Side-chain preferences of a nanobody modelled against 2-iminobutanoate/2-iminopropanoate deaminase

A glutamate projecting from a helix marked the site studied on 2-iminobutanoate/2-iminopropanoate deaminase. Around it lay a row of amide side chains, a small nonpolar patch and several more acidic residues. The binder was a nanobody of 118 residues. All structures and outcomes described here were computed, and none was confirmed by experiment.

Target sequence: MNKHNKKTPVKTALFASKAPLEWAIVNNGTLYTAQIPIDDTGVVVAGGIEAQTRQTFNNLVHTLECAGESLDSVLQVLIYVTDREYLKTVNEVYAEYFSAPYPNRAAMVVAGLAREEILVEFVVYASATNAMIDSAAP

Starting nanobody: EVQLVESGGGLVQAGGSLRLSCAASGFTDRFVVYGWYRQAPGKQRVVVASILDNDSTYYPDSVKGRFTISRDNAKNTVYLQMNSLKPEDTAVYYCAKYDFKKSRDYHWGQGTQVTVSS

The two are predicted to dock like this:
Amino acid sequence: MNKHNKKTPVKTALFASKAPLEWAIVNNGTLYTAQIPIDDTGVVVAGGIEAQTRQTFNNLVHTLECAGESLDSVLQVLIYVTDREYLKTVNEVYAEYFSAPYPNRAAMVVAGLAREEILVEFVVYASATNAMIDSAAP
Amino acid sequence: EVQLVESGGGLVQAGGSLRLSCAASGFTDRFVVYGWYRQAPGKQRVVVASILDNDSTYYPDSVKGRFTISRDNAKNTVYLQMNSLKPEDTAVYYCAKYDFKKSRDYHWGQGTQVTVSS
């Protein structure tokens, strides 16, 4: 068994999942993460799709910070919502967080997400060329 | 011009509490992270609490349950409540601000010393 594989977890302060997952993994200069709208106690935030979208973004921002990256490092965003009507609100919040040049993007309407109260989830791929290894890098 | 000024540091016995304050000129409440960082002698500066513009908070395991970050927008101030202090919490504590939408460009305070005696 090789204990020194290429899969490098990003240590975050997000509430620890009971499922067998890492909040973020870096491999070969790419960061992989999925983000859901939980608070610091692991509870999905109240306030409907707008509040959930903002919380999901803020969890993403925190995760990128832990990897020494920012939103301008994001390459692709996959957006999952449980109702097509949510996409208008998700798009409005999204445009507040990202600026041109935008990440590549896809948006999907799904029958449900891992918890019934979750209305939105992001799967995100980002550049991770500097942050995990060198704390002196900006 | 953004200026961050920390206060509230000092000497405290193990098990005690301190509350740090960070007064911010040019306080902003959107697209921002405010954080508390600490640096022990010979060590790197590390985050101990972050608060985002929707009041989401983040704590590493070493302080979770003991430290609480908060902010008061009316007073342009960020706080760190530190309870159940341990000698390993001894460090200079810095307040920081950055705009998470754009390039990482941290603004730092001058730091305040916290010393926890056994």

Numbering runs sequentially along each chain and follows no antibody scheme. In the starting model, the glutamate, target E65, accepted hydrogen bonds from binder Y37, Y98 and Y106. Of the nanobody's binding loops, CDR1 lay against target E96 and Y97, CDR2 followed the helix from Q55 to H62, and CDR3 reached V61, L71 and Y97. Each variant was made from the best design so far, called the template, and compared with it.

Substituting R to K at position 104 of the binder gave a variant predicted to match the template. This CDR3 arginine had hydrogen bonded to the backbone of target G68, whereas the shorter lysine found no lasting partner. That bond apparently contributed little, and the template was unchanged.

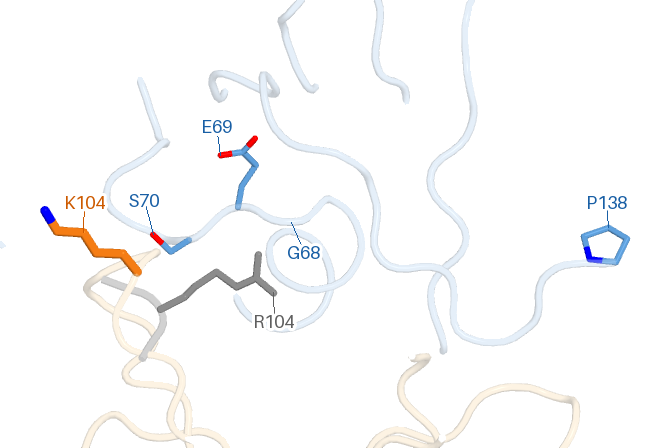
R to K at position 104, with the old side chain in gray, the new one in orange and target G68, E69, S70 and P138 in blue. Only one of the repeated predictions is pictured each time, with dashes for its possible hydrogen bonds; some don't hold up in repeat predictions, and the text doesn't count them.

T to A at position 57, in CDR2, came out level with the template in the prediction. Removing the hydroxyl ended a hydrogen bond to target D40, while binder F100 gained a backbone hydrogen bond with target L71. Either the lost bond was worth little or the new one offset it. Threonine was retained.

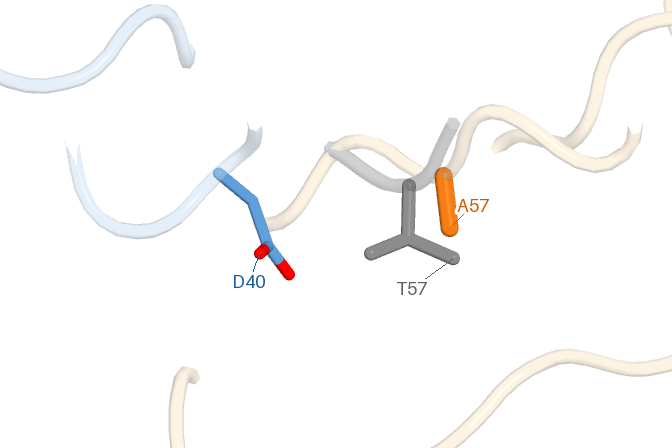
T to A at position 57, beside target D40.

T to D at position 28 improved predicted affinity, and this variant became the template. Neither residue at this CDR1 position made steady contact with the target. Elsewhere, binder F100 gained the backbone bond with target L71, and binder Y106 settled against target E65. An indirect effect on the loops was possible, but the contacts did not establish a cause.

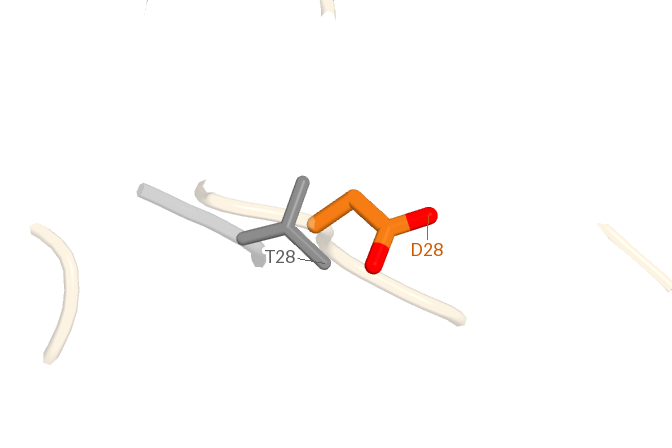
T to D at position 28, with no target residue near enough to be drawn.

With S to L at position 103, the template remained by far the better predicted binder. The backbone of this CDR3 serine had hydrogen bonded to target D72, but the variant could not be placed reliably on the target. Since leucine offers the same backbone groups, its bulk may have disturbed the shape or approach of the loop.

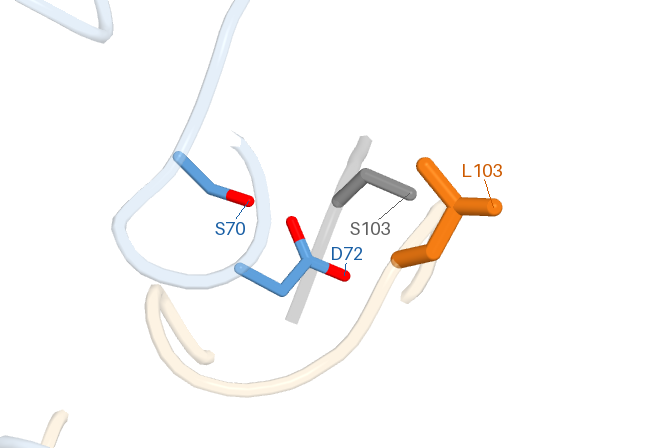
S to L at position 103, laid onto the template's pose near target S70 and D72.

Y to F at position 98, in CDR3, was computed to finish about level with the template and was not adopted. The ring still rested on target E65, although its hydrogen bond was gone. The binder shifted, rearranging several CDR1 and CDR2 contacts and bringing its V33 and S50 into contact with that glutamate. The hydroxyl thus seemed dispensable while the ring remained.

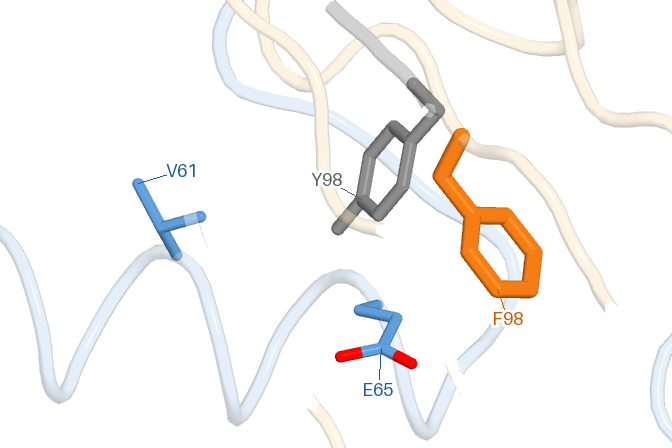
Y to F at position 98, with target V61 and E65.

K to N at position 101 sharply weakened predicted affinity. The CDR3 lysine had lain along target Y97 and hydrogen bonded to S99 and the backbones of E96 and D72. With asparagine, no dependable binding orientation emerged. A short, neutral amide probably could not reproduce the way lysine combines a long nonpolar stem with a charged tip.

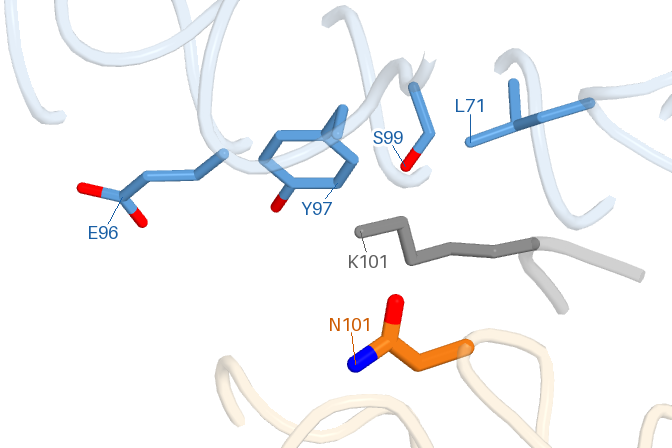
K to N at position 101, superimposed on the template's pose with target L71, E96, Y97 and S99.

A variant combining D to L at position 53, K to N at position 102 and R to Y at position 104 was predicted to bind far less well than the template. Binder D53 had only grazed target N58 and Y97, while binder K102 and R104 had hydrogen bonded to target S70 and G68, respectively. The variant's placement was uncertain. Removing positive charges near an acidic surface may have hurt, but no single substitution could be blamed.

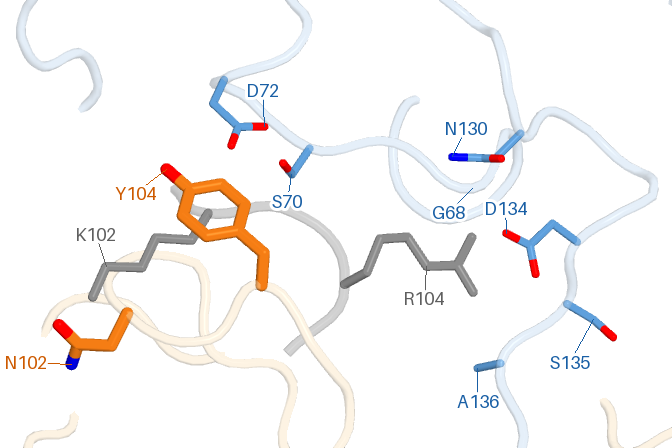
R to Y at position 104 and K to N at position 102, laid onto the template's pose near target G68, S70, D72 and N130.

N to D at position 54 fell far behind the template in the prediction. This CDR2 asparagine had hydrogen bonded to target N58, and the variant yielded no trustworthy complex. Aspartate has nearly the same shape, so the likely causes were its negative charge and its inability to donate a side-chain hydrogen bond.

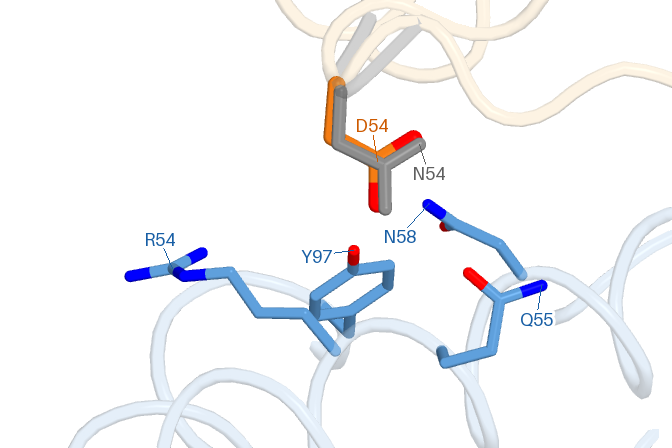
N to D at binder position 54, overlaid on the template's pose with target R54, Q55, N58 and Y97.

L to F at position 52 greatly improved predicted affinity and was carried forward. The CDR2 leucine had covered target N58 and V61, and phenylalanine extended that coverage to H62, suggesting that a broad, flat ring fitted this helix face better. The binder also shifted, and its R104 formed a salt bridge with target D72. The gain came despite lost contacts, including the hydrogen bond from binder Y98 to target E65 and the packing of binder K101 against target Y97.

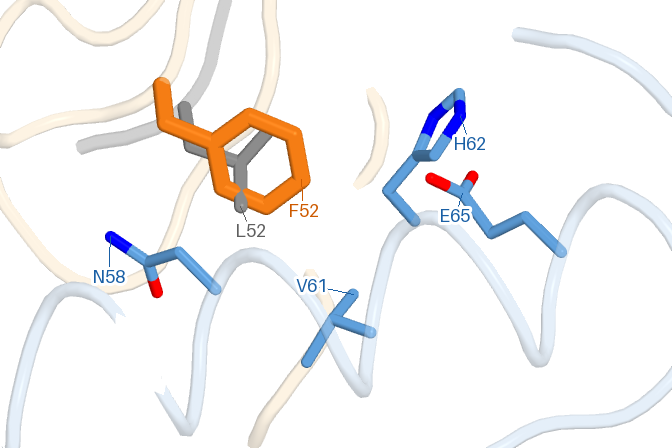
L to F at position 52, with target N58, V61, H62 and E65.

F to V at position 100 produced a variant expected to bind about as well as the template, which stayed in place. Valine touched the same target residues, V61 and Y97, and binder Y98 recovered its hydrogen bond to target E65. A small nonpolar side chain appeared sufficient at this CDR3 position.

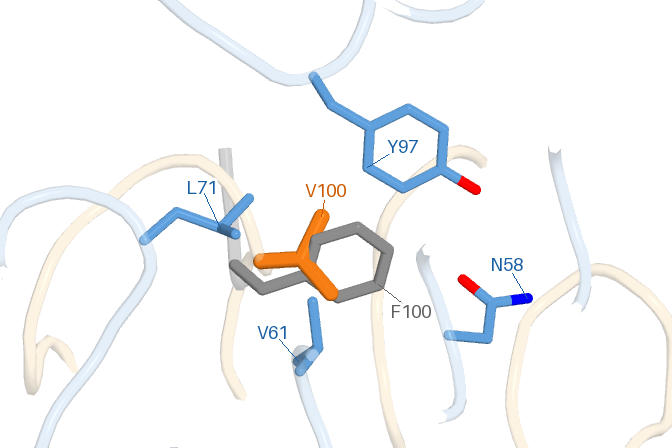
F to V at position 100, with target N58, V61, L71 and Y97.

V to Y at position 33, in CDR1, came out far behind the template in the modelling. Valine had scarcely reached target E65, whereas tyrosine pressed against it and formed a hydrogen bond. These added contacts did not explain the loss, although a large ring may have crowded a glutamate already surrounded by binder side chains.

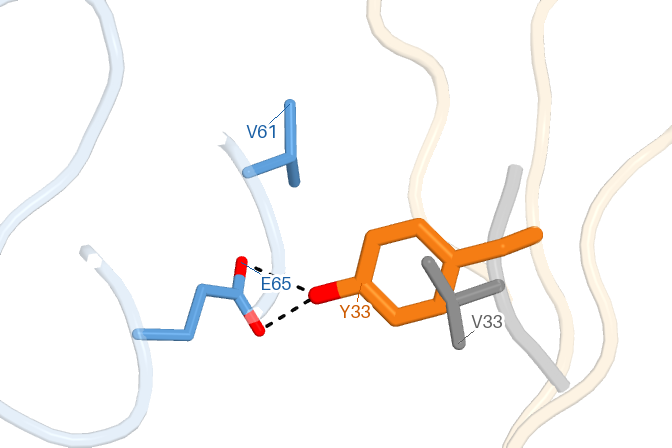
V to Y at position 33, beside target V61 and E65.

Y to N at position 98 weakened predicted affinity. In this template the tyrosine made only glancing contact with target V61, E65 and S70, and asparagine actually added a hydrogen bond to E65. Meanwhile, binder R104 gave up its salt bridge with target D72 and turned to N130. The ring may have supported the arrangement of CDR3 in a way that a hydrogen bond could not.

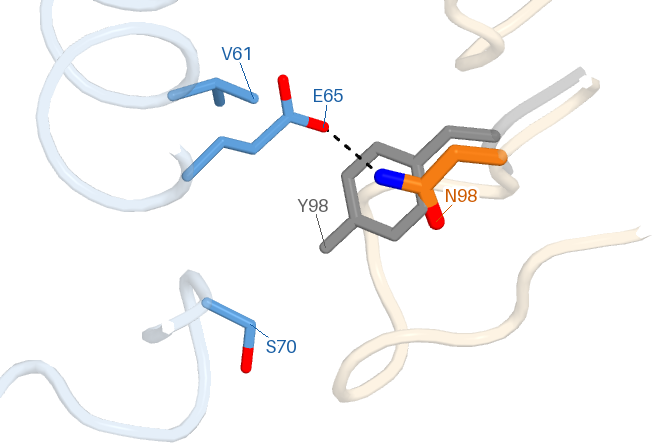
Y to N at position 98, with target V61, E65 and S70.

When F to Y at position 52, T to K at position 57 and Y to N at position 106 were combined, the template remained much the stronger predicted binder. Binder Y52 preserved the ring's packing and added a hydrogen bond to the backbone of target H62. However, position 57 lost its bond to target D40, and position 106 lost its hold on target E65. The earlier alanine variant suggested that the D40 bond was expendable, but the effects of these substitutions could not be separated.

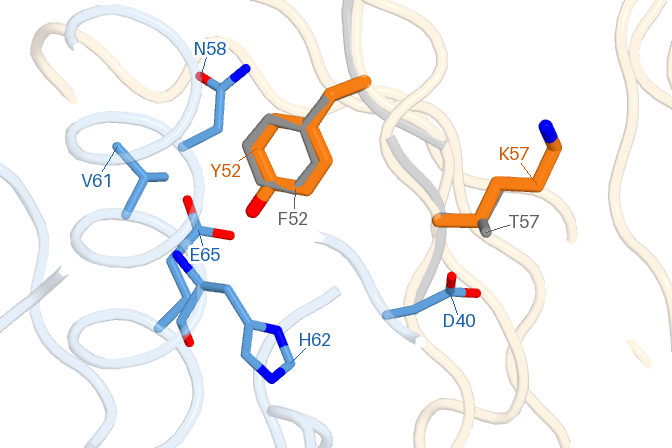
F to Y at position 52 and T to K at position 57, with target D40, N58, V61, H62 and E65.

Together, F to V at position 100, K to Q at position 102 and Y to K at position 106 came out ahead in the prediction, and all entered the template. Binder V100 kept the nonpolar contacts, Q102 hydrogen bonded to target D72 where lysine had lacked a steady partner, and binder K106 replaced a hydrogen bond to target E65 with a salt bridge. The pose shifted, bringing binder K101 against target Y97 and S99, and binder S103 against target E65. Because valine alone had been neutral, the gain plausibly involved the new polar contacts, though neither was tested separately.

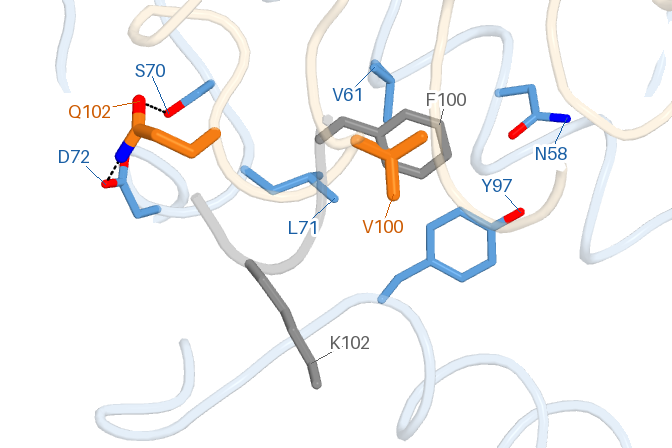
F to V at position 100 and K to Q at position 102, with target V61, S70, L71, D72 and Y97.

Combining Y to T at position 98, K to S at position 101 and S to R at position 103 greatly reduced predicted affinity. Binder positions 98 and 103 both parted from target E65, and the latter also lost a bond to the backbone of target E69. Binder S101 still touched target Y97 but no longer bonded to S99. Neighbouring contacts with target D72 and E69 also disappeared, suggesting a broad disturbance of CDR3 that could not be assigned to one substitution.

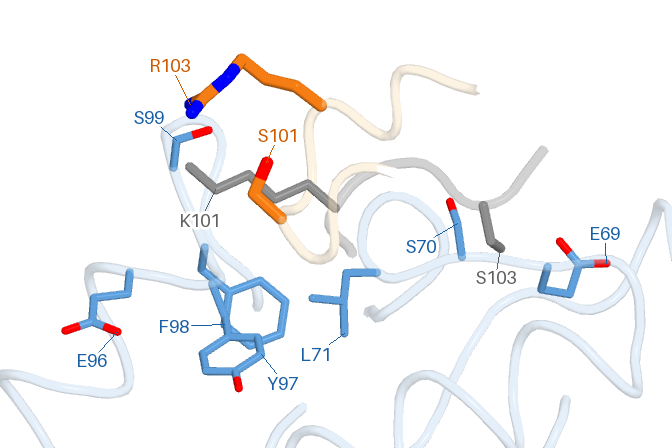
K to S at position 101 and S to R at position 103, with target E69, S70, E96, Y97 and S99.

Y to F at position 58 was predicted to equal the template as a binder, and tyrosine was kept. This CDR2 residue lost its hydrogen bonds to target N58 and N59, but the ring still lay against L14, N59 and H62 and now reached A13. Binder F31 lost contact with target Y97. Packing seemed to matter more here than the hydroxyl, perhaps because burying a polar group costs it bonds to water.

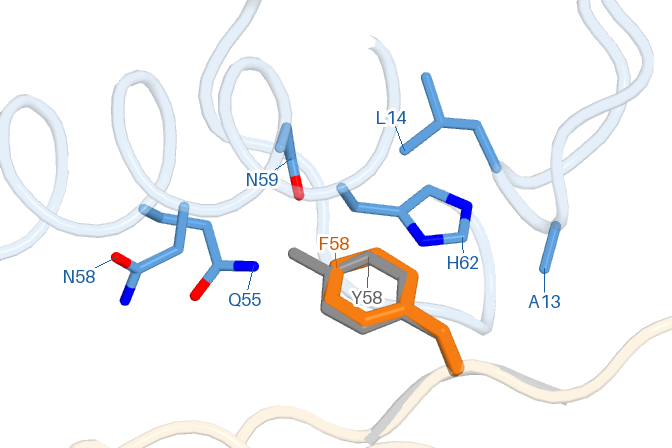
Y to F at binder position 58, with target A13, L14, Q55, N58, N59 and H62.

Y to L at position 98 was computed to fall far behind the template. Tyrosine had rested against target E65, which leucine hardly reached. Binder K101, Q102 and S103 also lost their respective contacts with target S99, D72 and E65, although the lysine gained a bond to the backbone of target E96. As only phenylalanine had been tolerated in place of this tyrosine, the position appeared to need an aromatic ring, with nonpolar character alone being insufficient.

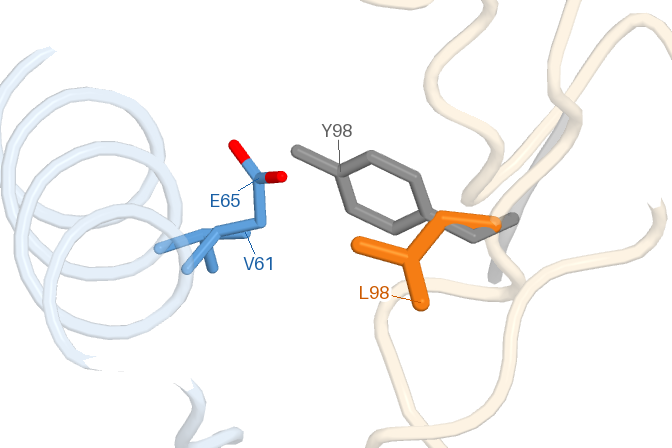
Y to L at position 98, beside target V61 and E65.

The best design of the series differed from the start by D28, F52, V100, Q102 and K106. It was predicted to bind far better than the starting nanobody, and its interface was modelled with confidence.

Final nanobody: EVQLVESGGGLVQAGGSLRLSCAASGFDDRFVVYGWYRQAPGKQRVVVASIFDNDSTYYPDSVKGRFTISRDNAKNTVYLQMNSLKPEDTAVYYCAKYDVKQSRDKHWGQGTQVTVSS

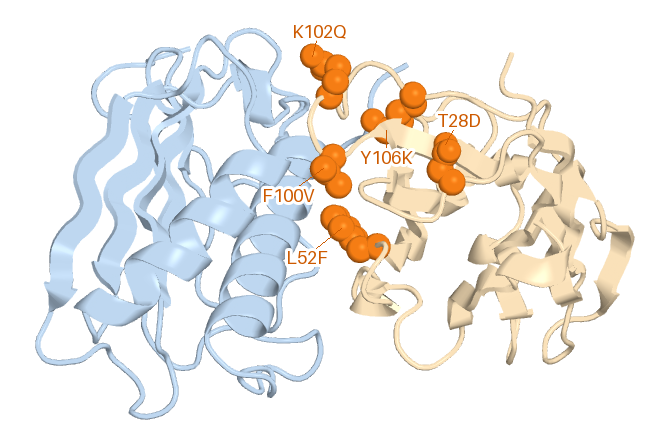
The whole final complex, with the target in pale blue, the binder in pale orange and the side chains that differ from the start as orange spheres.

Overall, the predictions favored a binder that covered the target helix from N58 to E65 with aromatic rings. That meant phenylalanine at binder position 52 and either tyrosine or phenylalanine at positions 58 and 98, with a neutral amide at position 54 facing target Q55 and N58. Valine or phenylalanine served at binder position 100 against target V61 and Y97, while the neighbouring positions appeared to prefer a long lysine at 101 and a small serine at 103. The best model met the acidic target residues E65, E69 and D72 with binder K106, R104 and Q102, although their individual contributions remained unresolved. Aspartate at binder position 28 was favored without any steady contact.

The predictions disfavored tyrosine at binder position 33, aspartate at 54, the nonaromatic residues tried at 98, and shortening 101 or enlarging 103. Individual hydrogen bonds were often lost without penalty or gained without benefit, so the fit of a side chain seemed a better guide for this target than the presence of one more bond.